# Minibinder variants against the Synechocystis phosphatase slr0328

The binder covers a surface made mostly of loops, with a few helical residues, where aromatic and acidic side chains lie close together. This surface belongs to slr0328, a putative low molecular weight protein-tyrosine-phosphatase from Synechocystis sp.

Target sequence: MKLLFVCLGNICRSPAAENIMNAQIDQAGLGAKIVCDSAGTSSYHVGDSPDRRMTESLKKRGYRVQGRARQFFPEDFAEFDLILAMDGDNYRNILAQDPAGQYHHKVKMICDYTEKFGDREVPDPYYGGQAGFEHVIDLLEDACGNLLTSLGKELVN

Starting minibinder, 67 residues: GKEVRYMDEEIFEKLVKMNSLEEILEYIEENGVVLSHSDYKRLSRWLLEHFKEEYEERGESPDEEFF

Predicted structure:
């Protein structure tokens, strides 16, 4: 099972989701069955490290923060089993790269998996302070946990 | 922990009456304001129109900093 988290720049929301999910996969003992990655719908940040403020918030919670930004490409549709968009613009951009619609069934909103929060999108924390980054992390912890539980049930069968 | 609140019209109207980019950013941080992606775009466009020089001196641009 291969998962891809996608936001605009691949320096804030989608690296957070990847690193949170990696930690949850490891804690569940599912590292041989589930792997994940992240990408951006824009090329603007390609090669950049994750956002410093997000990195600090994640590290305070004990997460490892690794990787560099890369762009989402249509080849990712074949490589990944599930593609998880952070917001509606990400979702629409991903679908537009598959005009035939062959892979649209792989594309979901990450907030479809939230249970503790009513958020329908992962907010952009760019202008926010520490509380904004903490909210994004809380939201992704919930969504990733519920997604992983769902995938774990499928893999046991 | 601090509670967060999504930007609504009341908050936006307060922000656009402020006199500097620094004051706006400070309010957002102190009040735990978070932005949907559409509200991020709306605020970024407004800041570019009204604080262009100050915003550019920070080395940031709404056209370039989508996360």
């Amino acid at each position: 099972m291969k998962l891809l988290f996608v936001c605009l720049g691949n320096i804030c929301r989608s690296p957070a989701a990847e690193n949170i999910m990696n930690a949850q996969i490891d804690q569940a003992g599912l590292g041989a069955k589930i792997v994940c990655d992240s990408a951006g719908t824009s090329s603007y940040h390609v090669g950049d490290s994750p956002d410093r403020r997000m990195t600090e918030s994640l590290k305070k919670r004990g997460y490892r923060v690794q990787g560099r930004a890369r762009q989402f490409f249509p080849e990712d549709f074949a490589e990944f089993d599930l593609i998880l968009a952070m917001d509606g613009d990400n979702y629409r951009n991903i679908l537009a790269q598959d005009p035939a619609g062959q892979y649209h069934h792989k594309v979901k909103m990450i907030c479809d998996y939230t249970e503790k929060f009513g958020d329908r999108e992962v907010p952009d924390p760019y202008y926010g302070g520490q509380a904004g980054f903490e909210h994004v992390i809380d939201l992704l912890e919930d969504a990733c946990g519920n997604l992983l539980t769902s995938l774990g049930k499928e893999l046991v069968n | 922990g601090k509670e967060v609140r999504y930007m609504d019209e009341e908050i936006f109207e307060k922000l656009v009456k402020m006199n500097s980019l620094e004051e706006i950013l400070e309010y957002i941080e102190e009040n735990g304001v978070v932005l949907s992606h559409s509200d991020y775009k709306r605020l970024s466009r407004w800041l570019l129109e009204h604080f262009k020089e100050e915003y550019e001196e920070r080395g940031e641009s709404p056209d370039e900093e989508f996360f």

All structures and binding effects here are computational predictions, with no experimental measurement behind them. Each design is built on and compared with the template, the best design so far. The first template is the starting sequence, which has no reliable placement on the target.

## 1. p.Leu43Val

Binder Leu43, in helix 3, becomes a shorter, branched valine; it has no assignable contacts beforehand. The design ranks worse, and the template stays. This variant cannot be placed reliably either, so contacts offer no explanation, though valine's lower helix propensity may contribute.

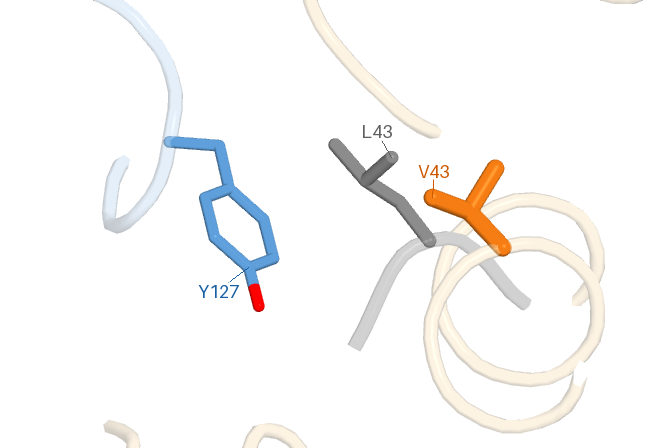
The p.Leu43Val edit near target Tyr127, with the old side chain gray, the new one orange and the target residue blue. Dashes in these pictures mark polar contacts in a single prediction; the text goes by what most predictions agree on, which may be fewer bonds.

## 2. p.Tyr40Val + p.Ser44Asp

Two binder residues a turn apart in helix 3 change together, neither with a defined partner in the template. Predicted affinity rises sharply, and this design becomes the template.

The binder now takes a definite position. Its Val40 rests against target Asp124 and Tyr127, while its Asp44 lies against Tyr127 and hydrogen-bonds to it. A smaller residue at 40 plausibly lets the helix approach this loop, and a carboxylate suits a tyrosine hydroxyl. This comparison cannot divide the credit between the edits.

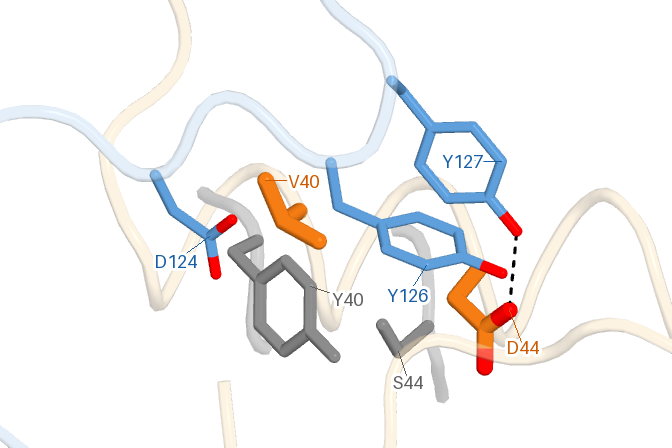
The p.Tyr40Val + p.Ser44Asp edits with target Asp124, Tyr126 and Tyr127.

## 3. p.Lys2Asp

This edit reverses the charge of binder Lys2, a loop residue that grazes target Lys116 and Phe117. The ranking is essentially unchanged, and the template keeps lysine. Asp2 finds no lasting partner, and some contacts rearrange elsewhere, including a new salt bridge from binder Lys41 to target Asp89. The side chain at 2 probably contributes little.

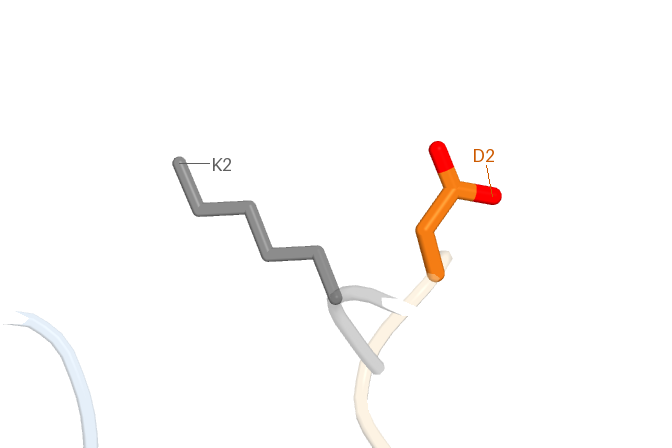
The p.Lys2Asp edit, with the old binder overlaid on the new pose and no target residue near enough to draw.

## 4. p.Val40Trp

Tryptophan replaces binder Val40, which sits against target Asp124 and Tyr127. The edit is predicted to destabilize the complex severely and is dropped. The binder no longer has a dependable pose. The designs with Tyr40 also lack one, which suggests that a large aromatic ring does not fit between helix 3 and the target loop.

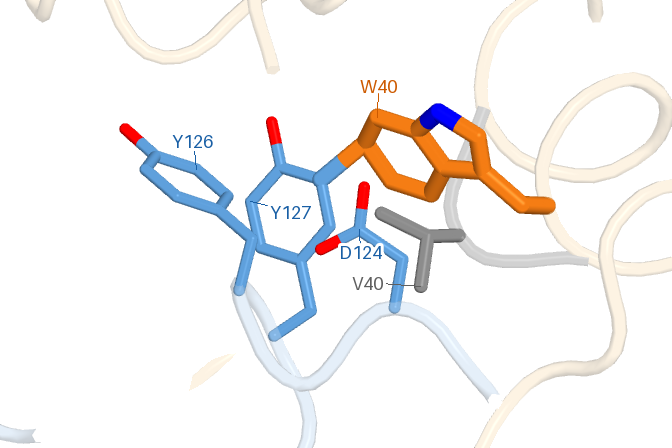
The p.Val40Trp edit with target Asp124, Tyr126 and Tyr127.

## 5. p.Asp44Ile

Binder Asp44, the hydrogen-bonding partner of target Tyr127, becomes isoleucine. Predicted affinity falls steeply, so aspartate stays. No trustworthy placement remains, even with Val40 present. Isoleucine's side chain cannot accept a hydrogen bond, so the likely lesson is that this polar contact helps locate the helix and a hydrophobic one is no substitute.

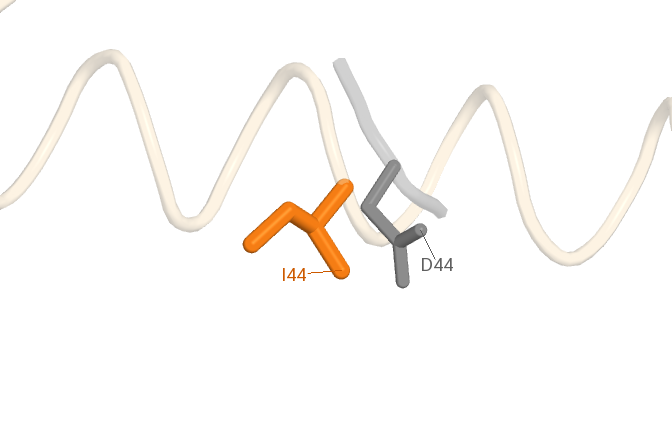
The p.Asp44Ile edit, with the old binder overlaid on the new pose and no target residue within drawing range.

## 6. p.Ser61Phe + p.Phe67Gln

In the binder's tail, Ser61 makes a backbone hydrogen bond to target Tyr126, and Phe67 nestles among target Ile11, Cys12, Asp51, Pro125, Tyr126 and Phe133. With both replaced, the design is predicted to bind more weakly and is set aside.

The pose shifts. Binder Phe61 keeps the backbone bond, but Gln67 leaves the pocket for target Tyr44, and binder Arg58 comes near the like-charged target Arg53. Emptying a largely hydrophobic pocket is a plausible cause, although neither edit is tested alone.

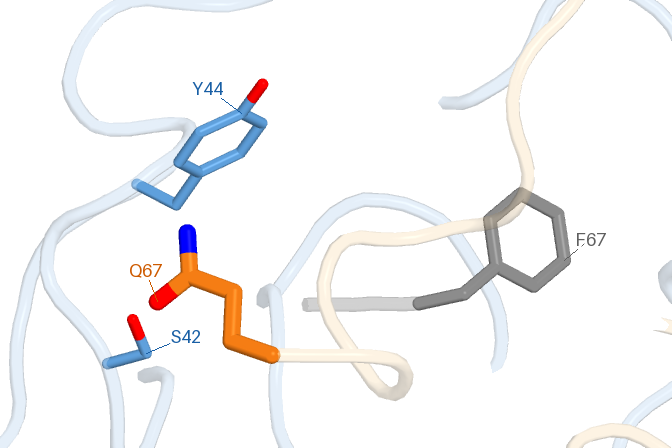
The p.Phe67Gln edit with target Ser42 and Tyr44, the old binder overlaid on the new pose.

## 7. p.His37Lys

Binder His37, in helix 3, hydrogen-bonds to target Asp124. With lysine there, the design ranks far worse, and histidine is retained.

Lys37 forms a salt bridge with that aspartate, which looks favorable in isolation. However, binder Val34, Asp63 and Phe67 lose contact with target Pro123, Tyr44 and Ile11, respectively. The compact histidine may support a geometry that flexible lysine does not, but the contacts do not fully explain so large a drop.

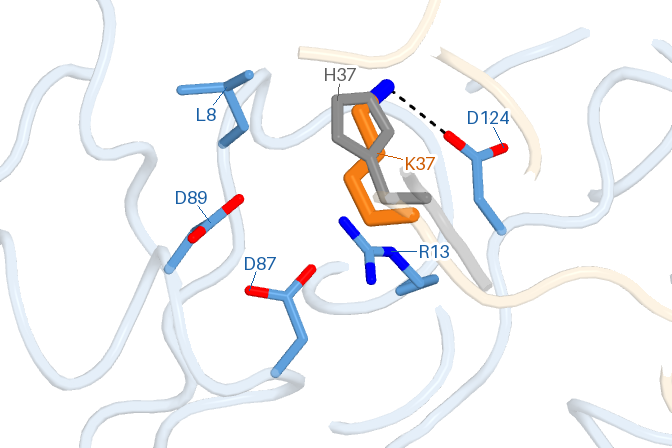
The p.His37Lys edit with target Leu8, Arg13, Asp87, Asp89 and Asp124.

## 8. p.Glu29Val

Valine takes the place of binder Glu29, which skims target Gly128 through Ala131 from helix 2. Predicted affinity rises slightly, making this the template. Val29 only brushes target Tyr127, Gly128 and Gly129, while binder Ile28 and Asp63 lose contacts. Nothing in these changes clearly accounts for the small gain.

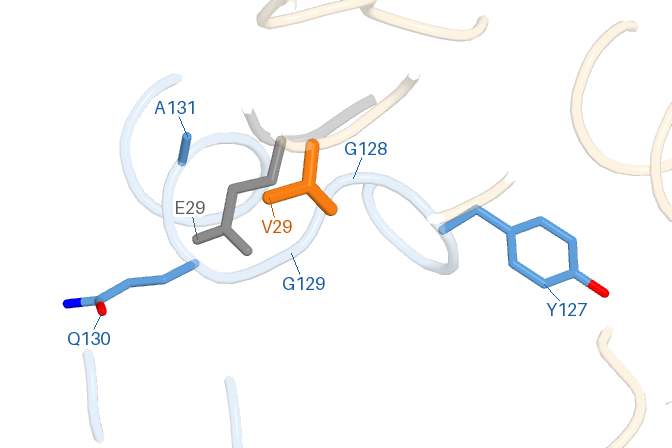
The p.Glu29Val edit beside target residues Tyr127 through Ala131.

## 9. p.Glu65Leu + p.Phe66Glu

Binder Glu65 lightly touches target His45 and Tyr126, and its tail neighbor Phe66 leans on target Leu8. Swapping the order of acidic and hydrophobic side chains is predicted to stabilize the complex, and both edits enter the template.

Leu65 now lies against target Tyr126. Glu66 contacts target Leu8 and Tyr44, hydrogen-bonds to Ser42 and makes a backbone hydrogen bond to His45. Farther away, binder Tyr6 bonds to the backbone of target Glu121, and binder His37 reaches target Leu8. The tail seems to fit its surroundings better, though either edit could supply most of the benefit.

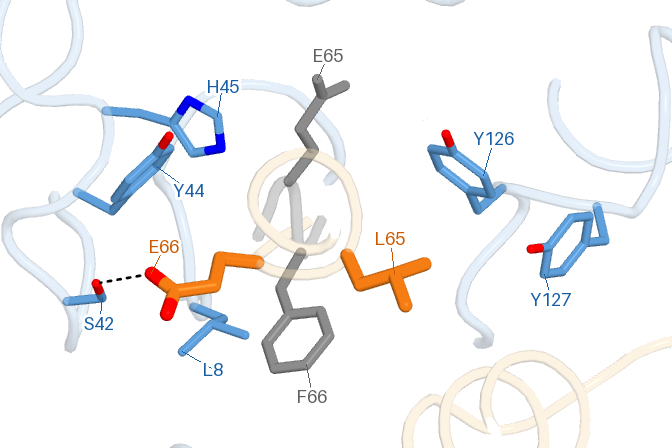
The p.Glu65Leu + p.Phe66Glu edits with target Leu8, Ser42, Tyr44, His45, Tyr126 and Tyr127.

## 10. p.Val29Glu + p.Glu64Ser

Binder Val29, at the fringe of target Tyr127 through Gly129, returns to glutamate, and binder Glu64, in marginal contact with target Tyr126, becomes serine. Predicted affinity falls, and neither edit is kept.

Glu29 gains a hydrogen bond to the backbone of target Gln130, and Ser64 gains one to target Tyr126, while binder Glu66 loses target Leu8. The new bonds may not repay the cost of displacing water. Design 8 suggests that the reversion explains part of the loss.

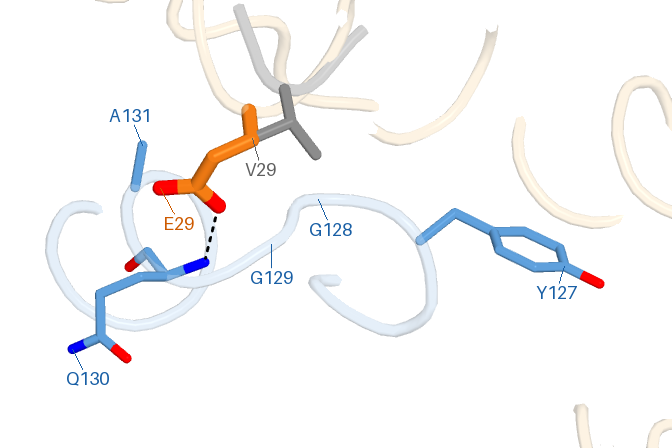
The p.Val29Glu edit beside target residues Tyr127 through Ala131.

## 11. p.Ser36Thr + p.Glu66Phe

Binder loop residue Ser36, which grazes target Glu121 and Asp124, becomes threonine. Binder Glu66, engaged with target Leu8, Ser42, Tyr44 and His45, returns to phenylalanine. The pair ranks worse, leaving the template as it is.

Thr36 remains peripheral. Phe66 keeps target Leu8 and the backbone bond to His45 but gives up Ser42 and Tyr44, and binder Tyr6, Val34 and His37 also lose contacts. Phenylalanine may fit less well at 66, but a cost from threonine cannot be excluded.

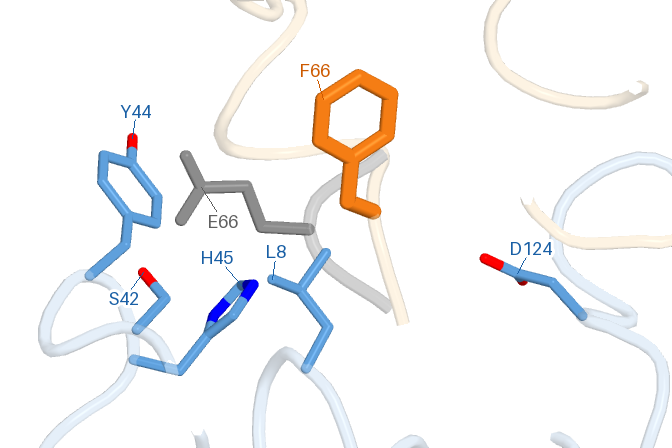
The p.Glu66Phe edit with target Leu8, Ser42, Tyr44, His45 and Asp124.

## 12. p.Ser36His + p.Glu66Leu

The same binder residues, starting from the same contacts, become histidine and leucine. Predicted affinity holds about level, and the template stands.

His36 hydrogen-bonds to target Glu121. Leu66 loses the bond to target Ser42 but preserves the contacts with Leu8, Tyr44 and His45. The Ser42 bond may therefore be dispensable, unless the new histidine compensates for it.

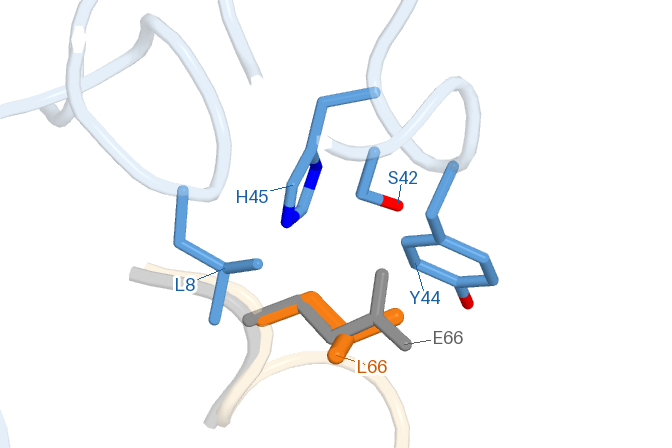
The p.Glu66Leu edit with target Leu8, Ser42, Tyr44 and His45.

## 13. p.Glu60Tyr

Binder Glu60, in the tail, lies against target Tyr126 and hydrogen-bonds to it. The tyrosine variant ranks about the same and is not carried forward. Tyr60 trades the bond for packing against target Tyr126 and Tyr127. Binder Glu64 gains a bond to target Tyr44, while binder Tyr6, Val34 and Glu66 lose contacts, so gains and losses may roughly cancel.

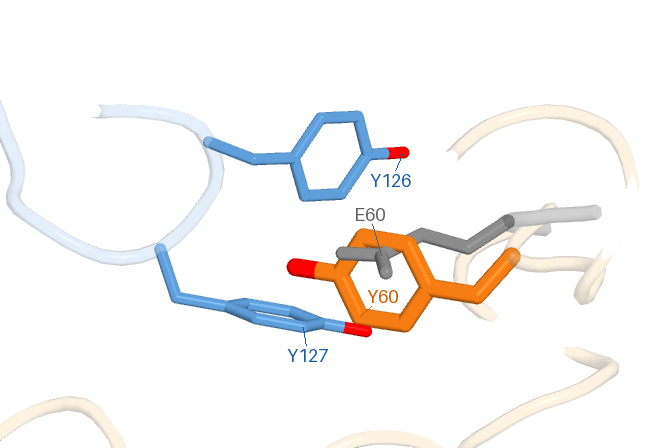
The p.Glu60Tyr edit with target Tyr126 and Tyr127.

## 14. p.Glu66Leu + p.Phe67Ile

Leucine replaces binder Glu66 beside target Leu8, Ser42, Tyr44 and His45, and isoleucine replaces binder Phe67 in the pocket lined by target Ile11, Cys12, Pro125, Tyr126 and Phe133. The predicted stability of the complex hardly moves, and the template is retained.

Leu66 behaves as in design 12. Ile67 reaches less of the pocket but holds target Ile11, Cys12 and Tyr126, adding a backbone-to-backbone hydrogen bond with Cys12. An aliphatic side chain thus appears able to stand in for the ring, at least alongside Leu66.

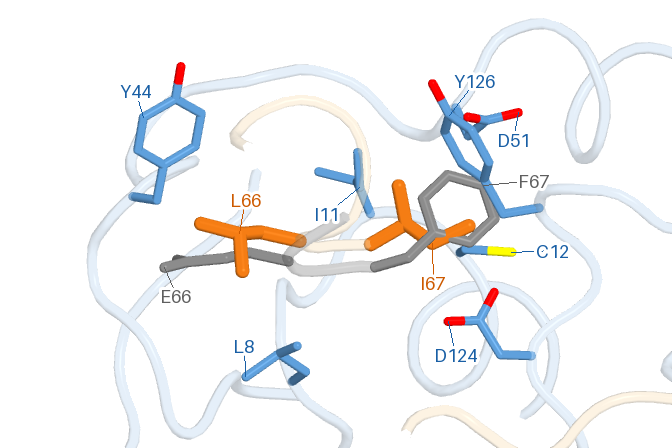
The p.Glu66Leu + p.Phe67Ile edits with target Leu8, Ile11, Cys12, Tyr44, Asp51, Asp124 and Tyr126.

## The best design and what the target favors

Design 9 is the best overall, ranking far better than the start and having a confidently predicted interface. It carries p.Glu29Val + p.Tyr40Val + p.Ser44Asp + p.Glu65Leu + p.Phe66Glu.

Final sequence: GKEVRYMDEEIFEKLVKMNSLEEILEYIVENGVVLSHSDVKRLDRWLLEHFKEEYEERGESPDELEF

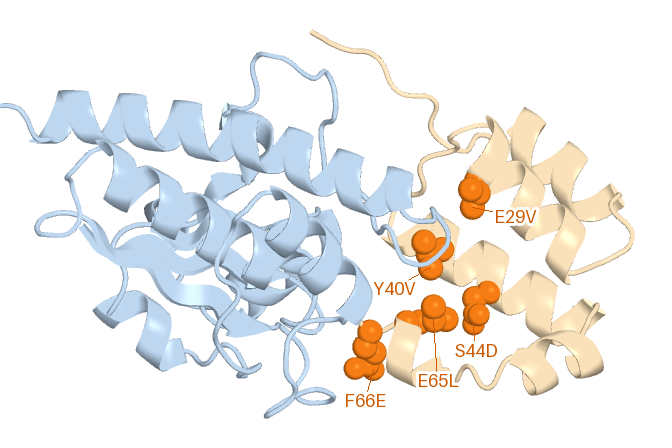
The whole final complex, with the target pale blue, the binder pale orange and side chains that differ from the start as orange spheres.

The predictions favor a binder organized around the target loop from Asp124 to Tyr127. Binder helix 3 does best with histidine at 37 bonding to target Asp124, a small hydrophobic residue at 40, and aspartate at 44 bonding to target Tyr127. Binder Leu25, Leu43 and Leu47 pack around that same tyrosine.

In the binder's tail, they favor a hydrophobic residue at 67, either phenylalanine or isoleucine, with leucine at 65 against target Tyr126 and glutamate or leucine at 66 reaching target Leu8 and Tyr44. Valine has a slight edge at binder position 29, while positions 2 and 60 tolerate the substitutions tried.

The predictions argue against a bulky aromatic at 40, isoleucine at 44 and lysine at 37, and less firmly against valine at 43, phenylalanine at 66 and glutamine at 67. They also caution against judging an edit by a new salt bridge or hydrogen bond alone, since designs that gain one while losing packing elsewhere can rank worse.